The target was an HPt domain-containing protein, with this sequence: MDESVIDRAVYAELRDTTGAEFVAELVDTFIEEGPGMLAELRAARVESNAERFRRAAHSLKSNGRTFGAVKLTALAREFELKGLDADPVRDVGGLAALEAEYARAVAELKALRNG

The starting binder was a nanobody, numbered sequentially along its chain: QLQLVESGGGLVQAGGSLRLSCTASGSLRAMGWFRQGPGKEREFVAVILRRGGSTYYVDSVKGRFTISRDNAKNTLYLQMNSLKSEDTAVYYCAAGKYILLDDYAYWGKGTRVTVSS

In silico complex, binder last:
């Protein structure tokens, strides 16, 4: 019962349902688009744009859930629920933690896709 | 800003074929078809991904329907063969900014398909 980066049961069900080729393409697309999603969060926080922030957080949550990226999903959900906080000191390290978890998810998804 | 326009619907006899088209005003990631039968909720039919063209279909249409896309024309197609009365629905083209699921942000107006027995 490891706290894994990717819930293998979720990933396996996705692959069994849609096929290995389809899942591999989903993984490739997530790797390509993920940096843009993270950039949207950063930009929205800088601009104090609550709607943009929540939509970017929602997108990361939804994509994380698709692959079973448990910690990434939980972090993104927290940003979606909290929304934009007018006090920028409250969660200074939060986006960095999300970005680090995204990088871990990508590494594991690459391994699962390949192997 | 992004627009999706469906065409190709109509009346067809059971066992017949129909080809739906959907033209997008810009390039899209995943594109798919949904349908809404009389008195029913909108349901997923098929999706095609942009990068490699991978497809996925709801079980009830597998082997009968074929989704395809022409990236040069920004056009999505649905070839529907061996049509059944239960395929009667308004068919919607949909597109997501990102990969999947309930993030389909762009929808067409729909094109009506009626399958008579």
């Amino acid at each position: 019962m490891d706290e894994s980066v990717i819930d293998r049961a979720v990933y396996a069900e996705l692959r069994d349902t849609t096929g290995a080729e389809f899942v591999a393409e989903l993984v490739d697309t997530f790797i390509e688009e993920g940096p843009g999603m993270l950039a949207e969060l950063r930009a929205a926080r800088v601009e104090s744009n609550a709607e943009r922030f929540r939509r970017a957080a929602h997108s990361l949550k939804s994509n994380g859930r698709t692959f079973g990226a448990v910690k990434l999903t939980a972090l993104a959900r927290e940003f979606e629920l909290k929304g934009l906080d007018a006090d920028p000191v409250r969660d200074v390290g939060g986006l960095a933690a999300l970005e680090a978890e995204y990088a871990r998810a990508v590494a594991e998804l690459k391994a699962l896709r390949n192997g | 800003q992004l627009q999706l326009v469906e065409s190709g619907g109509g009346l067809v006899q059971a066992g017949g074929s129909l080809r739906l088209s959907c033209t997008a005003s810009g390039s899209l990631r995943a594109m798919g078809w949904f349908r809404q039968g009389p008195g029913k909720e909108r349901e997923f039919v098929a999706v095609i991904l942009r990068r490699g063209g991978s497809t996925y279909y709801v079980d009830s249409v597998k082997g009968r329907f074929t989704i395809s896309r022409d990236n040069a024309k920004n056009t999505l197609y649905l070839q529907m063969n061996s049509l059944k009365s239960e395929d009667t629905a308004v068919y919607y083209c949909a597109a997501g900014k990102y990969i999947l699921l309930d993030d389909y942000a762009y929808w067409g107006k729909g094109t009506r398909v009626t399958v008579s027995s």

All structures and binding effects described here were computed rather than measured, and they may be mistaken.

The first variant, Gly53Ala/Ile99Phe, left predicted binding about the same. Binder Gly53 had made a backbone hydrogen bond to target Glu25, which alanine only grazed. Ile99 had packed against target Leu26, Thr29, Phe30 and Phe67, whereas phenylalanine kept only Leu26. A new hydrogen bond from binder Asp103 to target Ser59 may have offset these losses. The starting design remained the running best.

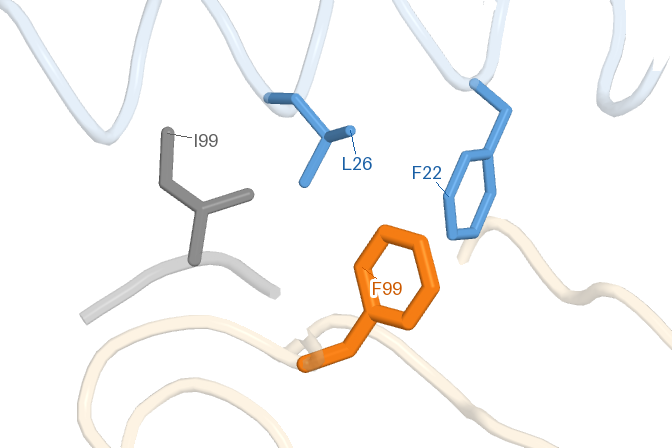
Ile99Phe beside target Phe22 and Leu26, with the old binder laid onto the new pose, the old side chain in gray, the new one in orange and target residues in blue. Here and below, any dashes link polar atoms that lie close in one sampled model; the text counts only contacts that most of the models share.

The Arg29Lys/Tyr98Asp variant had modelled binding on par with the running best and was not kept. Lysine, also positively charged, preserved arginine's packing and salt bridge with target Glu33. Binder Tyr98 had rested against target Met37 and Ser59, while the small aspartate merely brushed Asn63, a loss that carried no evident cost in this pairing.

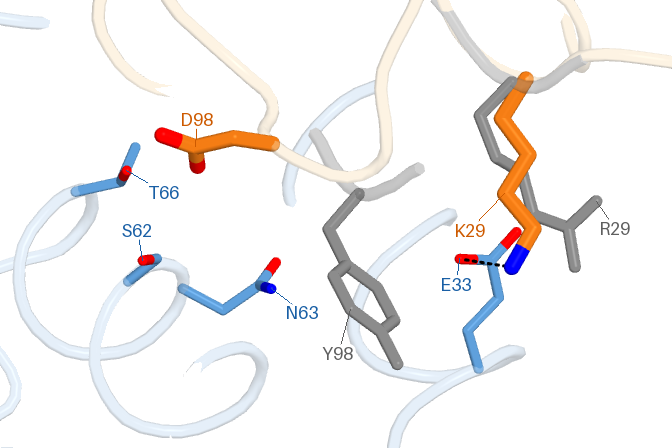
Arg29Lys/Tyr98Asp near target Glu33, Ser62, Asn63 and Thr66, with the old binder overlaid on the new pose.

Swapped into the running best, Gly53Asp/Thr55Trp severely impaired predicted binding. No reliable bound arrangement emerged, so new contacts could not be read. Binder Gly53 had hydrogen-bonded to target Glu25, and Thr55 had lightly touched target Phe22. Repulsion between aspartate and Glu25 or crowding by tryptophan could have been responsible.

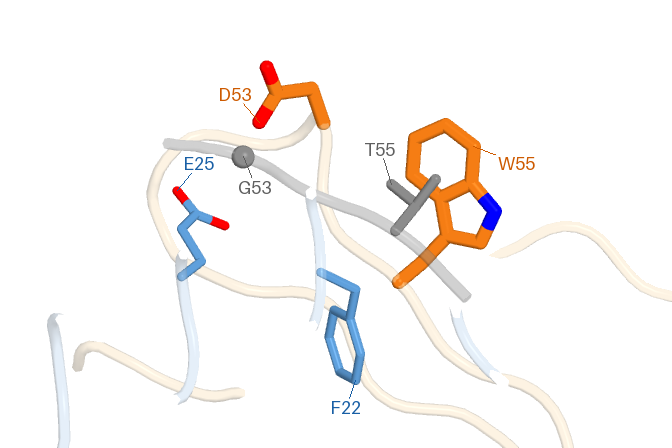
Gly53Asp/Thr55Trp with target Phe22 and Glu25.

When Arg29Asn/Leu100Asp was introduced, the computed verdict was improvement, and this variant became the running best. Asn29 gave up the salt bridge to target Glu33 and found no lasting partner. Binder position 100 left target Leu26 for light contact with Ser62, Asn63 and Thr66. Aspartate may have suited that polar patch, but the contacts did not clearly explain the gain, and neither substitution could be credited alone.

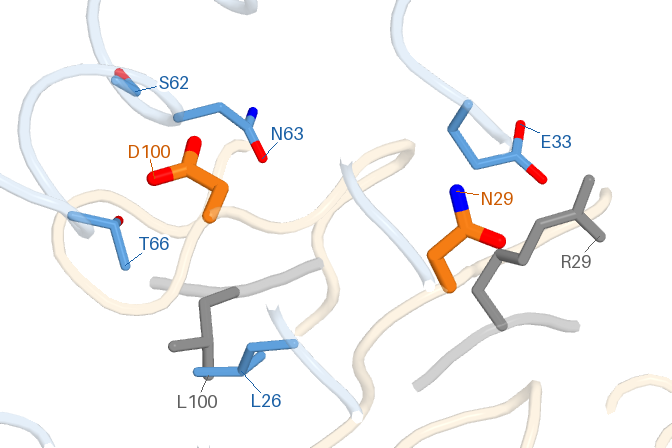
Arg29Asn/Leu100Asp with target Leu26, Glu33, Ser62, Asn63 and Thr66.

For Leu49Ile, the predicted outcome was a large loss of affinity. Binder Leu49 had nestled against target Phe22, Glu25 and Leu26, and with isoleucine the complex could not be placed with confidence. The two side chains are equal in size and similarly hydrophobic, but isoleucine branches closer to the backbone, which suggested that shape mattered here.

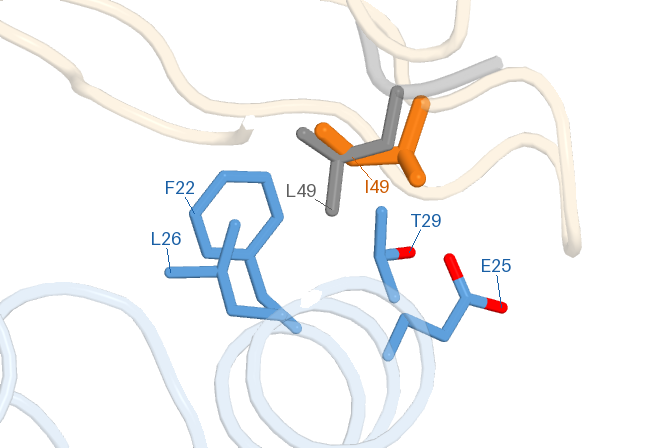
Leu49Ile with target Phe22, Glu25, Leu26 and Thr29.

Applied to this binder, Gly96Asn was predicted to be beneficial, and it was carried forward. Neither residue held a steady contact with the target, although binder Asp100 gained packing against target Ser62. Glycine is unusually flexible, so replacing it may have steadied the loop that carried Asp100.

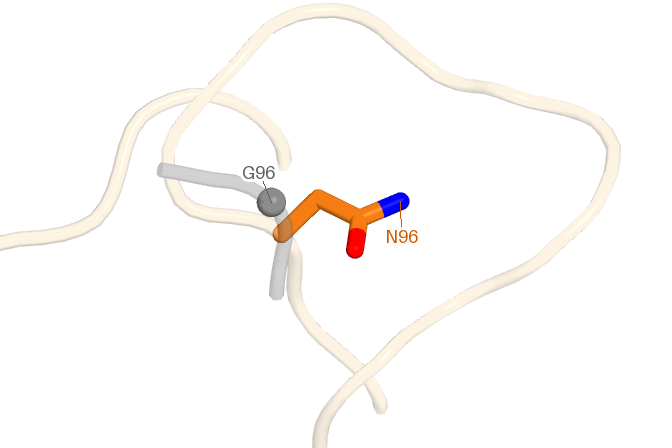
Gly96Asn, with no target residue near enough to be drawn.

Next came Ala30Leu, which helped predicted binding and joined the running best. Again, neither the old nor the new side chain engaged the target consistently. However, neighboring binder Asn29 now packed against target Thr29 and hydrogen-bonded to Glu33, and binder Ile99 gained contact with target Phe30, while binder Leu101 lost target Leu26. The larger side chain plausibly worked by repositioning nearby loops.

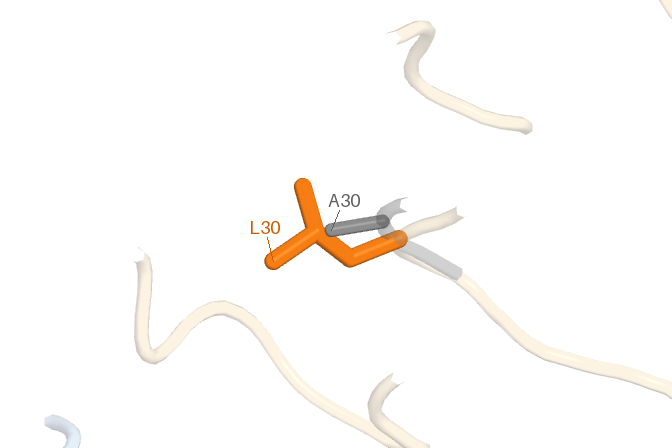
Ala30Leu, with no target residue within drawing distance.

The Ile99Leu variant was modelled to bind about as well as the running best and was not adopted. Leucine retained the packing against target Leu26, Thr29, Phe30, Asn63 and Phe67 and the backbone hydrogen bond to Asn63, adding another to Thr66. Meanwhile, binder Tyr98 moved from target Glu33 and Met37 to His58 and Ser62, and binder Asn29 lost its packing with target Thr29. The gains and losses apparently balanced.

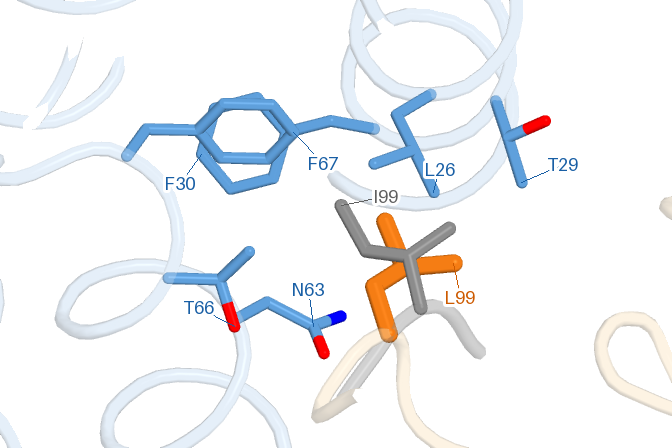
Ile99Leu among target Leu26, Thr29, Phe30, Asn63, Thr66 and Phe67.

Placed in the running best, Leu49Trp/Gly53Arg sharply weakened computed binding and left no dependable model of the complex. Binder Leu49 had fitted against target Phe22, Glu25 and Leu26, and the Gly53 backbone had bonded to Glu25. Both replacements were much bulkier and may have prevented this close approach to the target helix.

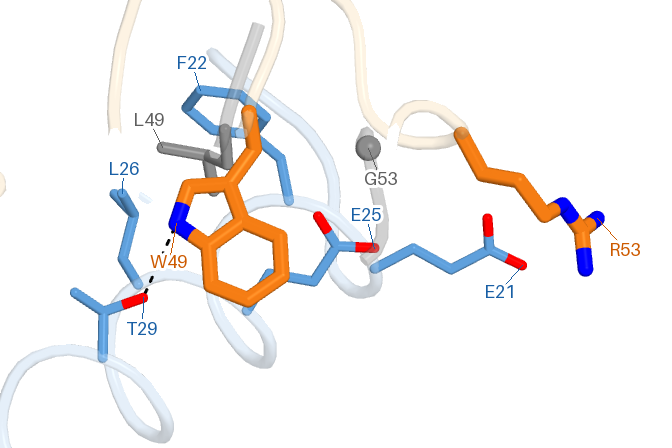
Leu49Trp/Gly53Arg with target Glu21, Phe22, Glu25, Leu26 and Thr29.

With Asp100Tyr/Leu101Tyr introduced, the predicted verdict was impairment. Binder Asp100 had by now formed a hydrogen bond to target Ser62 and a salt bridge to Arg65, whereas tyrosine only packed against Ser62. Binder position 101 traded target Phe22 for Thr66, and binder Ile99 lost its packing with target Asn63. Removing a negative charge near Arg65 probably contributed, though it was not tested alone.

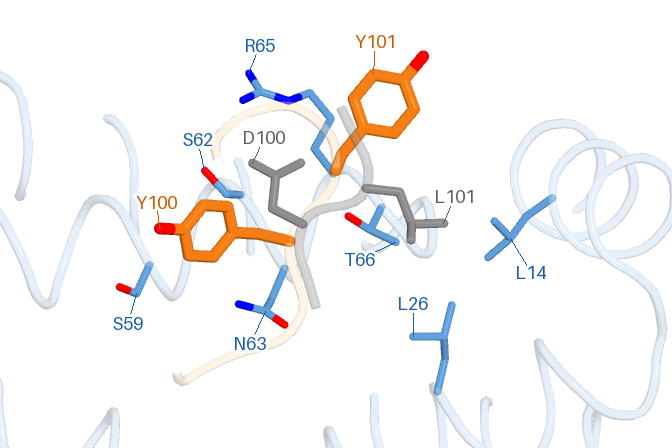
Asp100Tyr/Leu101Tyr with target residues including Leu26, Ser62, Asn63, Arg65 and Thr66.

For Asn29Tyr/Tyr98His, the prediction was a steep drop in affinity. Binder Tyr29 still packed against target Thr29 and now hydrogen-bonded to it, but the bond to target Glu33 was gone. His98 kept none of tyrosine's packing against target Glu33, Met37 and Ser59. The smaller ring may have been unable to span that surface, although either substitution could have done the damage.

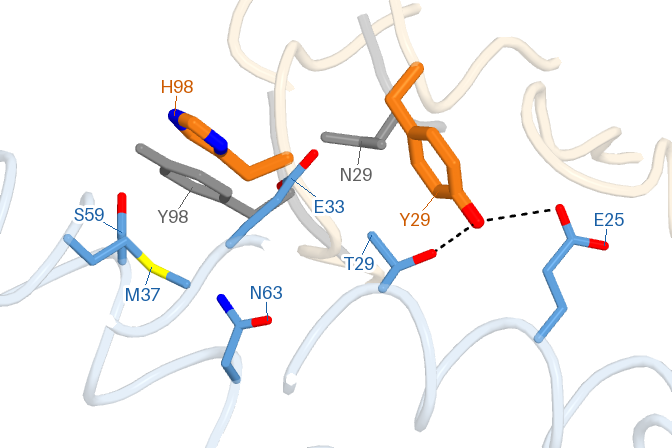
Asn29Tyr/Tyr98His with target residues including Thr29, Glu33, Met37 and Ser59.

In this binder, Arg50Leu/Asn96Gly was predicted to be detrimental. Position 50 only skimmed target Glu25 before and after, and position 96 still had no stable target contact, but binder Ile99 lost its packing with target Phe30. Restoring glycine undid an earlier improvement, which could account for the decline, though losing a positive charge near an acidic surface may also have mattered.

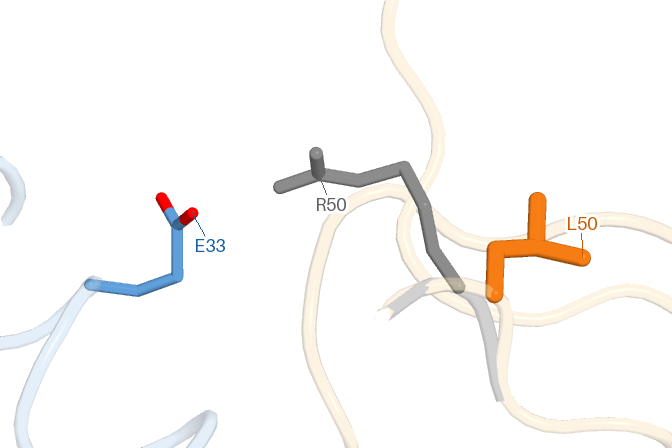
Arg50Leu with target Glu33.

The next variant, Leu49Ile/Arg50Gly, hurt predicted binding. This time isoleucine did pack against target Phe22, Glu25 and Leu26, so it could occupy the site in this setting. Gly50 lost arginine's faint contact with Glu25, and binder Arg51 lost both its backbone hydrogen bond and its packing there. Binder Leu101 regained target Leu26, apparently too little to make up for the looser hold on Glu25.

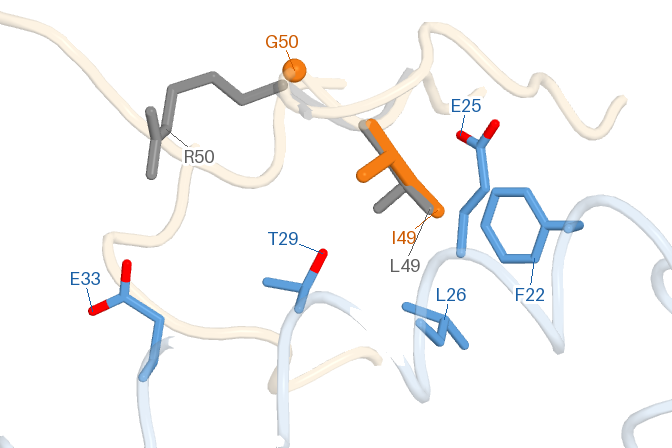
Leu49Ile/Arg50Gly with target Phe22, Glu25, Leu26, Thr29 and Glu33.

The Leu49Arg/Gly52Tyr variant had far weaker modelled binding than the running best, with no trustworthy bound structure. Arginine put a charge where binder Leu49 had met hydrophobic target Phe22 and Leu26. Tyrosine added a ring where the Gly52 backbone had hydrogen-bonded to target Glu25. Either could have dislodged the loop.

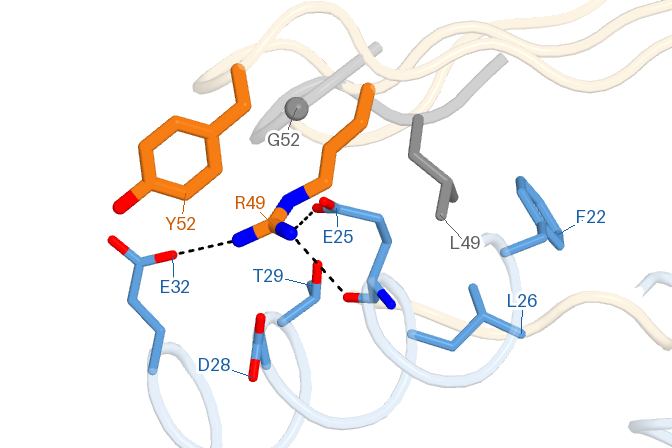
Leu49Arg/Gly52Tyr with target Phe22, Glu25, Leu26, Asp28, Thr29 and Glu32.

Swapped into the running best, Asp100Glu/Asp103Glu boosted predicted binding, and both substitutions were kept. Each preserved the negative charge while lengthening the side chain by one carbon. Binder position 100 gave up its hydrogen bond to target Ser62 and its salt bridge to Arg65, but packed against Ser62 and Asn63 and hydrogen-bonded to Asn63. Binder Asp103 had scarcely reached target His58, whereas Glu103 hydrogen-bonded to His58 and Ser62 and formed a salt bridge with Arg65.

Binder Ile99 and Leu101 also gained contacts with target Thr66, although Ile99 lost Phe30. The extra reach seemed to let the pair engage more of this polar patch.

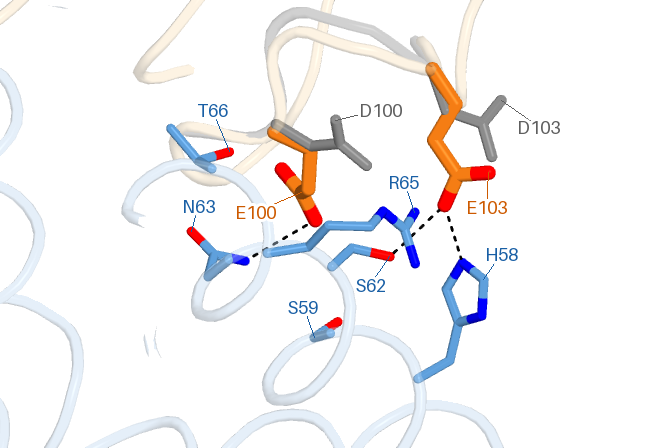
Asp100Glu/Asp103Glu with target His58, Ser59, Ser62, Asn63, Arg65 and Thr66.

When Tyr98Asp was introduced alone, the computed verdict was severe impairment. Packing against target Glu33, Met37 and Ser59 gave way to glancing contact with Ser59, Ser62 and Asn63. Binder Asn29 lost target Thr29 and binder Arg51 lost target Glu25, although binder Glu100 gained a salt bridge to target Arg65. The same substitution had been tolerated alongside Arg29Lys in the starting design, so its cost appeared to depend on context, perhaps because the loop was now more acidic or position 29 no longer made a salt bridge.

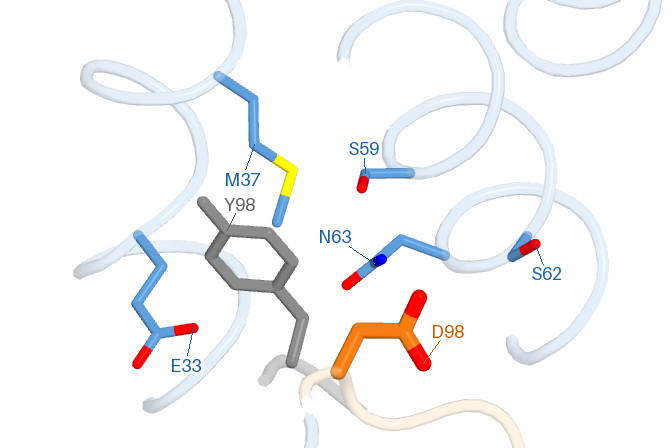
Tyr98Asp with target Glu33, Met37, Ser59, Ser62 and Asn63.

For Thr55Gly/Asp102Glu, the expected outcome was a large loss of affinity. Binder position 55 stayed marginal, grazing target Phe22 and now Glu25. Glu102 lost the salt bridge that aspartate had made to target Arg65, and binder Asn29 and Arg51 let go of target Thr29 and Glu25, respectively. The longer acid may have been poorly placed, or glycine may have loosened the binder's backbone.

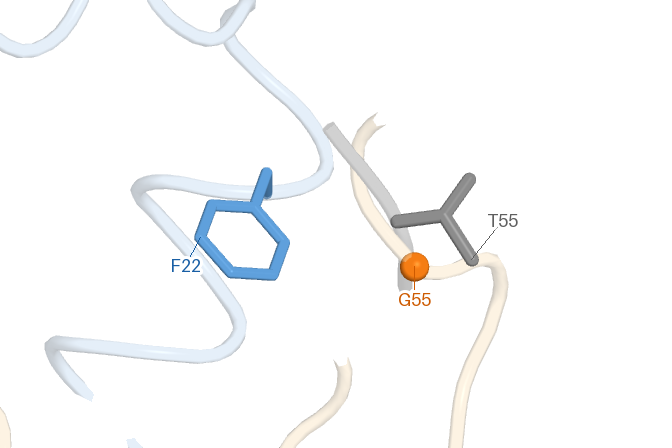
Thr55Gly with target Phe22.

Applied to the updated binder, Ile99Leu was predicted to be detrimental. Leucine kept the backbone hydrogen bonds to target Asn63 and Thr66 but stopped packing against them, picking up Phe30 instead. Binder Glu100 lost its hydrogen bond to Asn63, and binder Leu101 lost target Phe22. A previously neutral substitution thus seemed to disturb the network that had formed around the new glutamates.

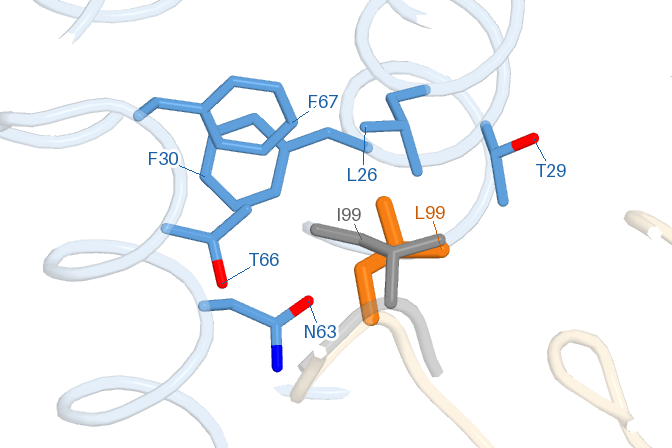
Ile99Leu with target Leu26, Thr29, Phe30, Asn63, Thr66 and Phe67.

Then came Thr55Val, which hurt predicted binding. Both side chains only brushed target Phe22, but binder Arg51 and Gly52 lost their backbone hydrogen bonds to target Glu25, and Arg51 its packing there. New salt bridges from binder Arg50 and Arg51 to target Glu33 and Asp28, respectively, did not make up the difference. Valine has threonine's shape without its hydroxyl, so that group may have helped hold the adjoining loop in position.

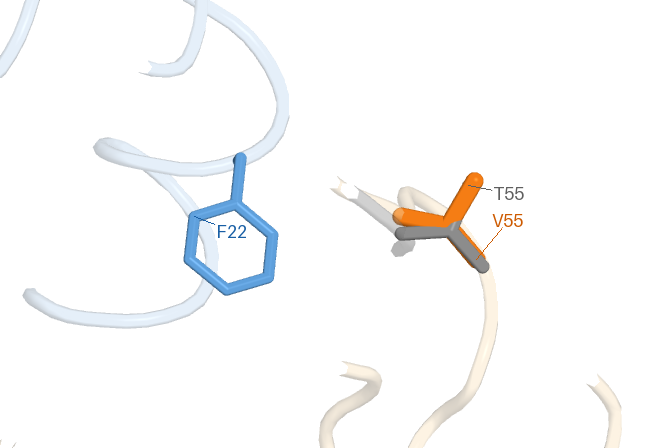
Thr55Val with target Phe22.

The overall best design carried Arg29Asn/Ala30Leu/Gly96Asn/Leu100Glu/Asp103Glu. It was predicted to bind far better than the start, with a confidently modelled interface, and had this sequence: QLQLVESGGGLVQAGGSLRLSCTASGSLNLMGWFRQGPGKEREFVAVILRRGGSTYYVDSVKGRFTISRDNAKNTLYLQMNSLKSEDTAVYYCAANKYIELDEYAYWGKGTRVTVSS

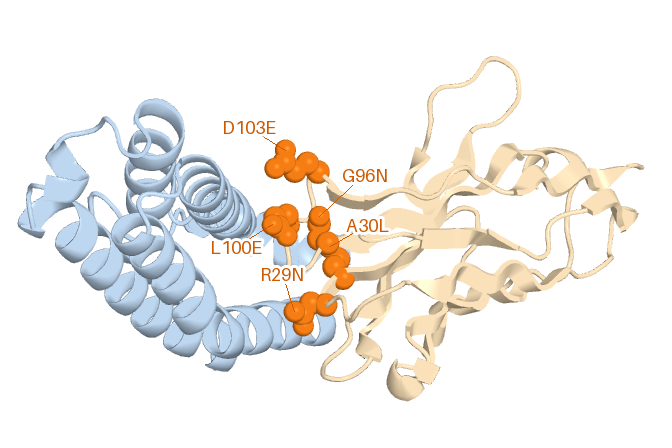
The whole final complex, with the target in pale blue, the binder in pale orange and side chains that differ from the start as orange spheres.

Taken together, the predictions favored a close fit against the target helix bearing Phe22, Glu25 and Leu26. Binder Leu49 supplied hydrophobic packing there, supported by Val47 and Tyr56, while the backbone from Arg51 through Ser54 hydrogen-bonded to target Glu25 and the Arg51 side chain paired with target Glu32. Leucine at 49, small residues at 52 and 53, and threonine at 55 were the safest choices. Nearby, the predictions favored binder Tyr98 lying across target Glu33, Met37 and Ser59, and hydrophobic Ile99 reaching target Leu26 and Phe67.

Against target His58, Ser62, Asn63 and Arg65, the preference was for acidic side chains of particular lengths, with glutamate at binder positions 100 and 103 and aspartate at 102. Binder Asn29 offered a hydrogen bond to target Glu33, while Leu30 and Asn96 appeared to help indirectly.

The predictions argued against replacing binder Leu49 or Thr55, adding bulk or charge at Gly52 and Gly53, or putting tyrosines at 100 and 101, though several of these substitutions were tested only in pairs. Once the surrounding contacts had formed, they also disfavored shrinking Tyr98 or reshaping Ile99, even with substitutions that an earlier design had tolerated.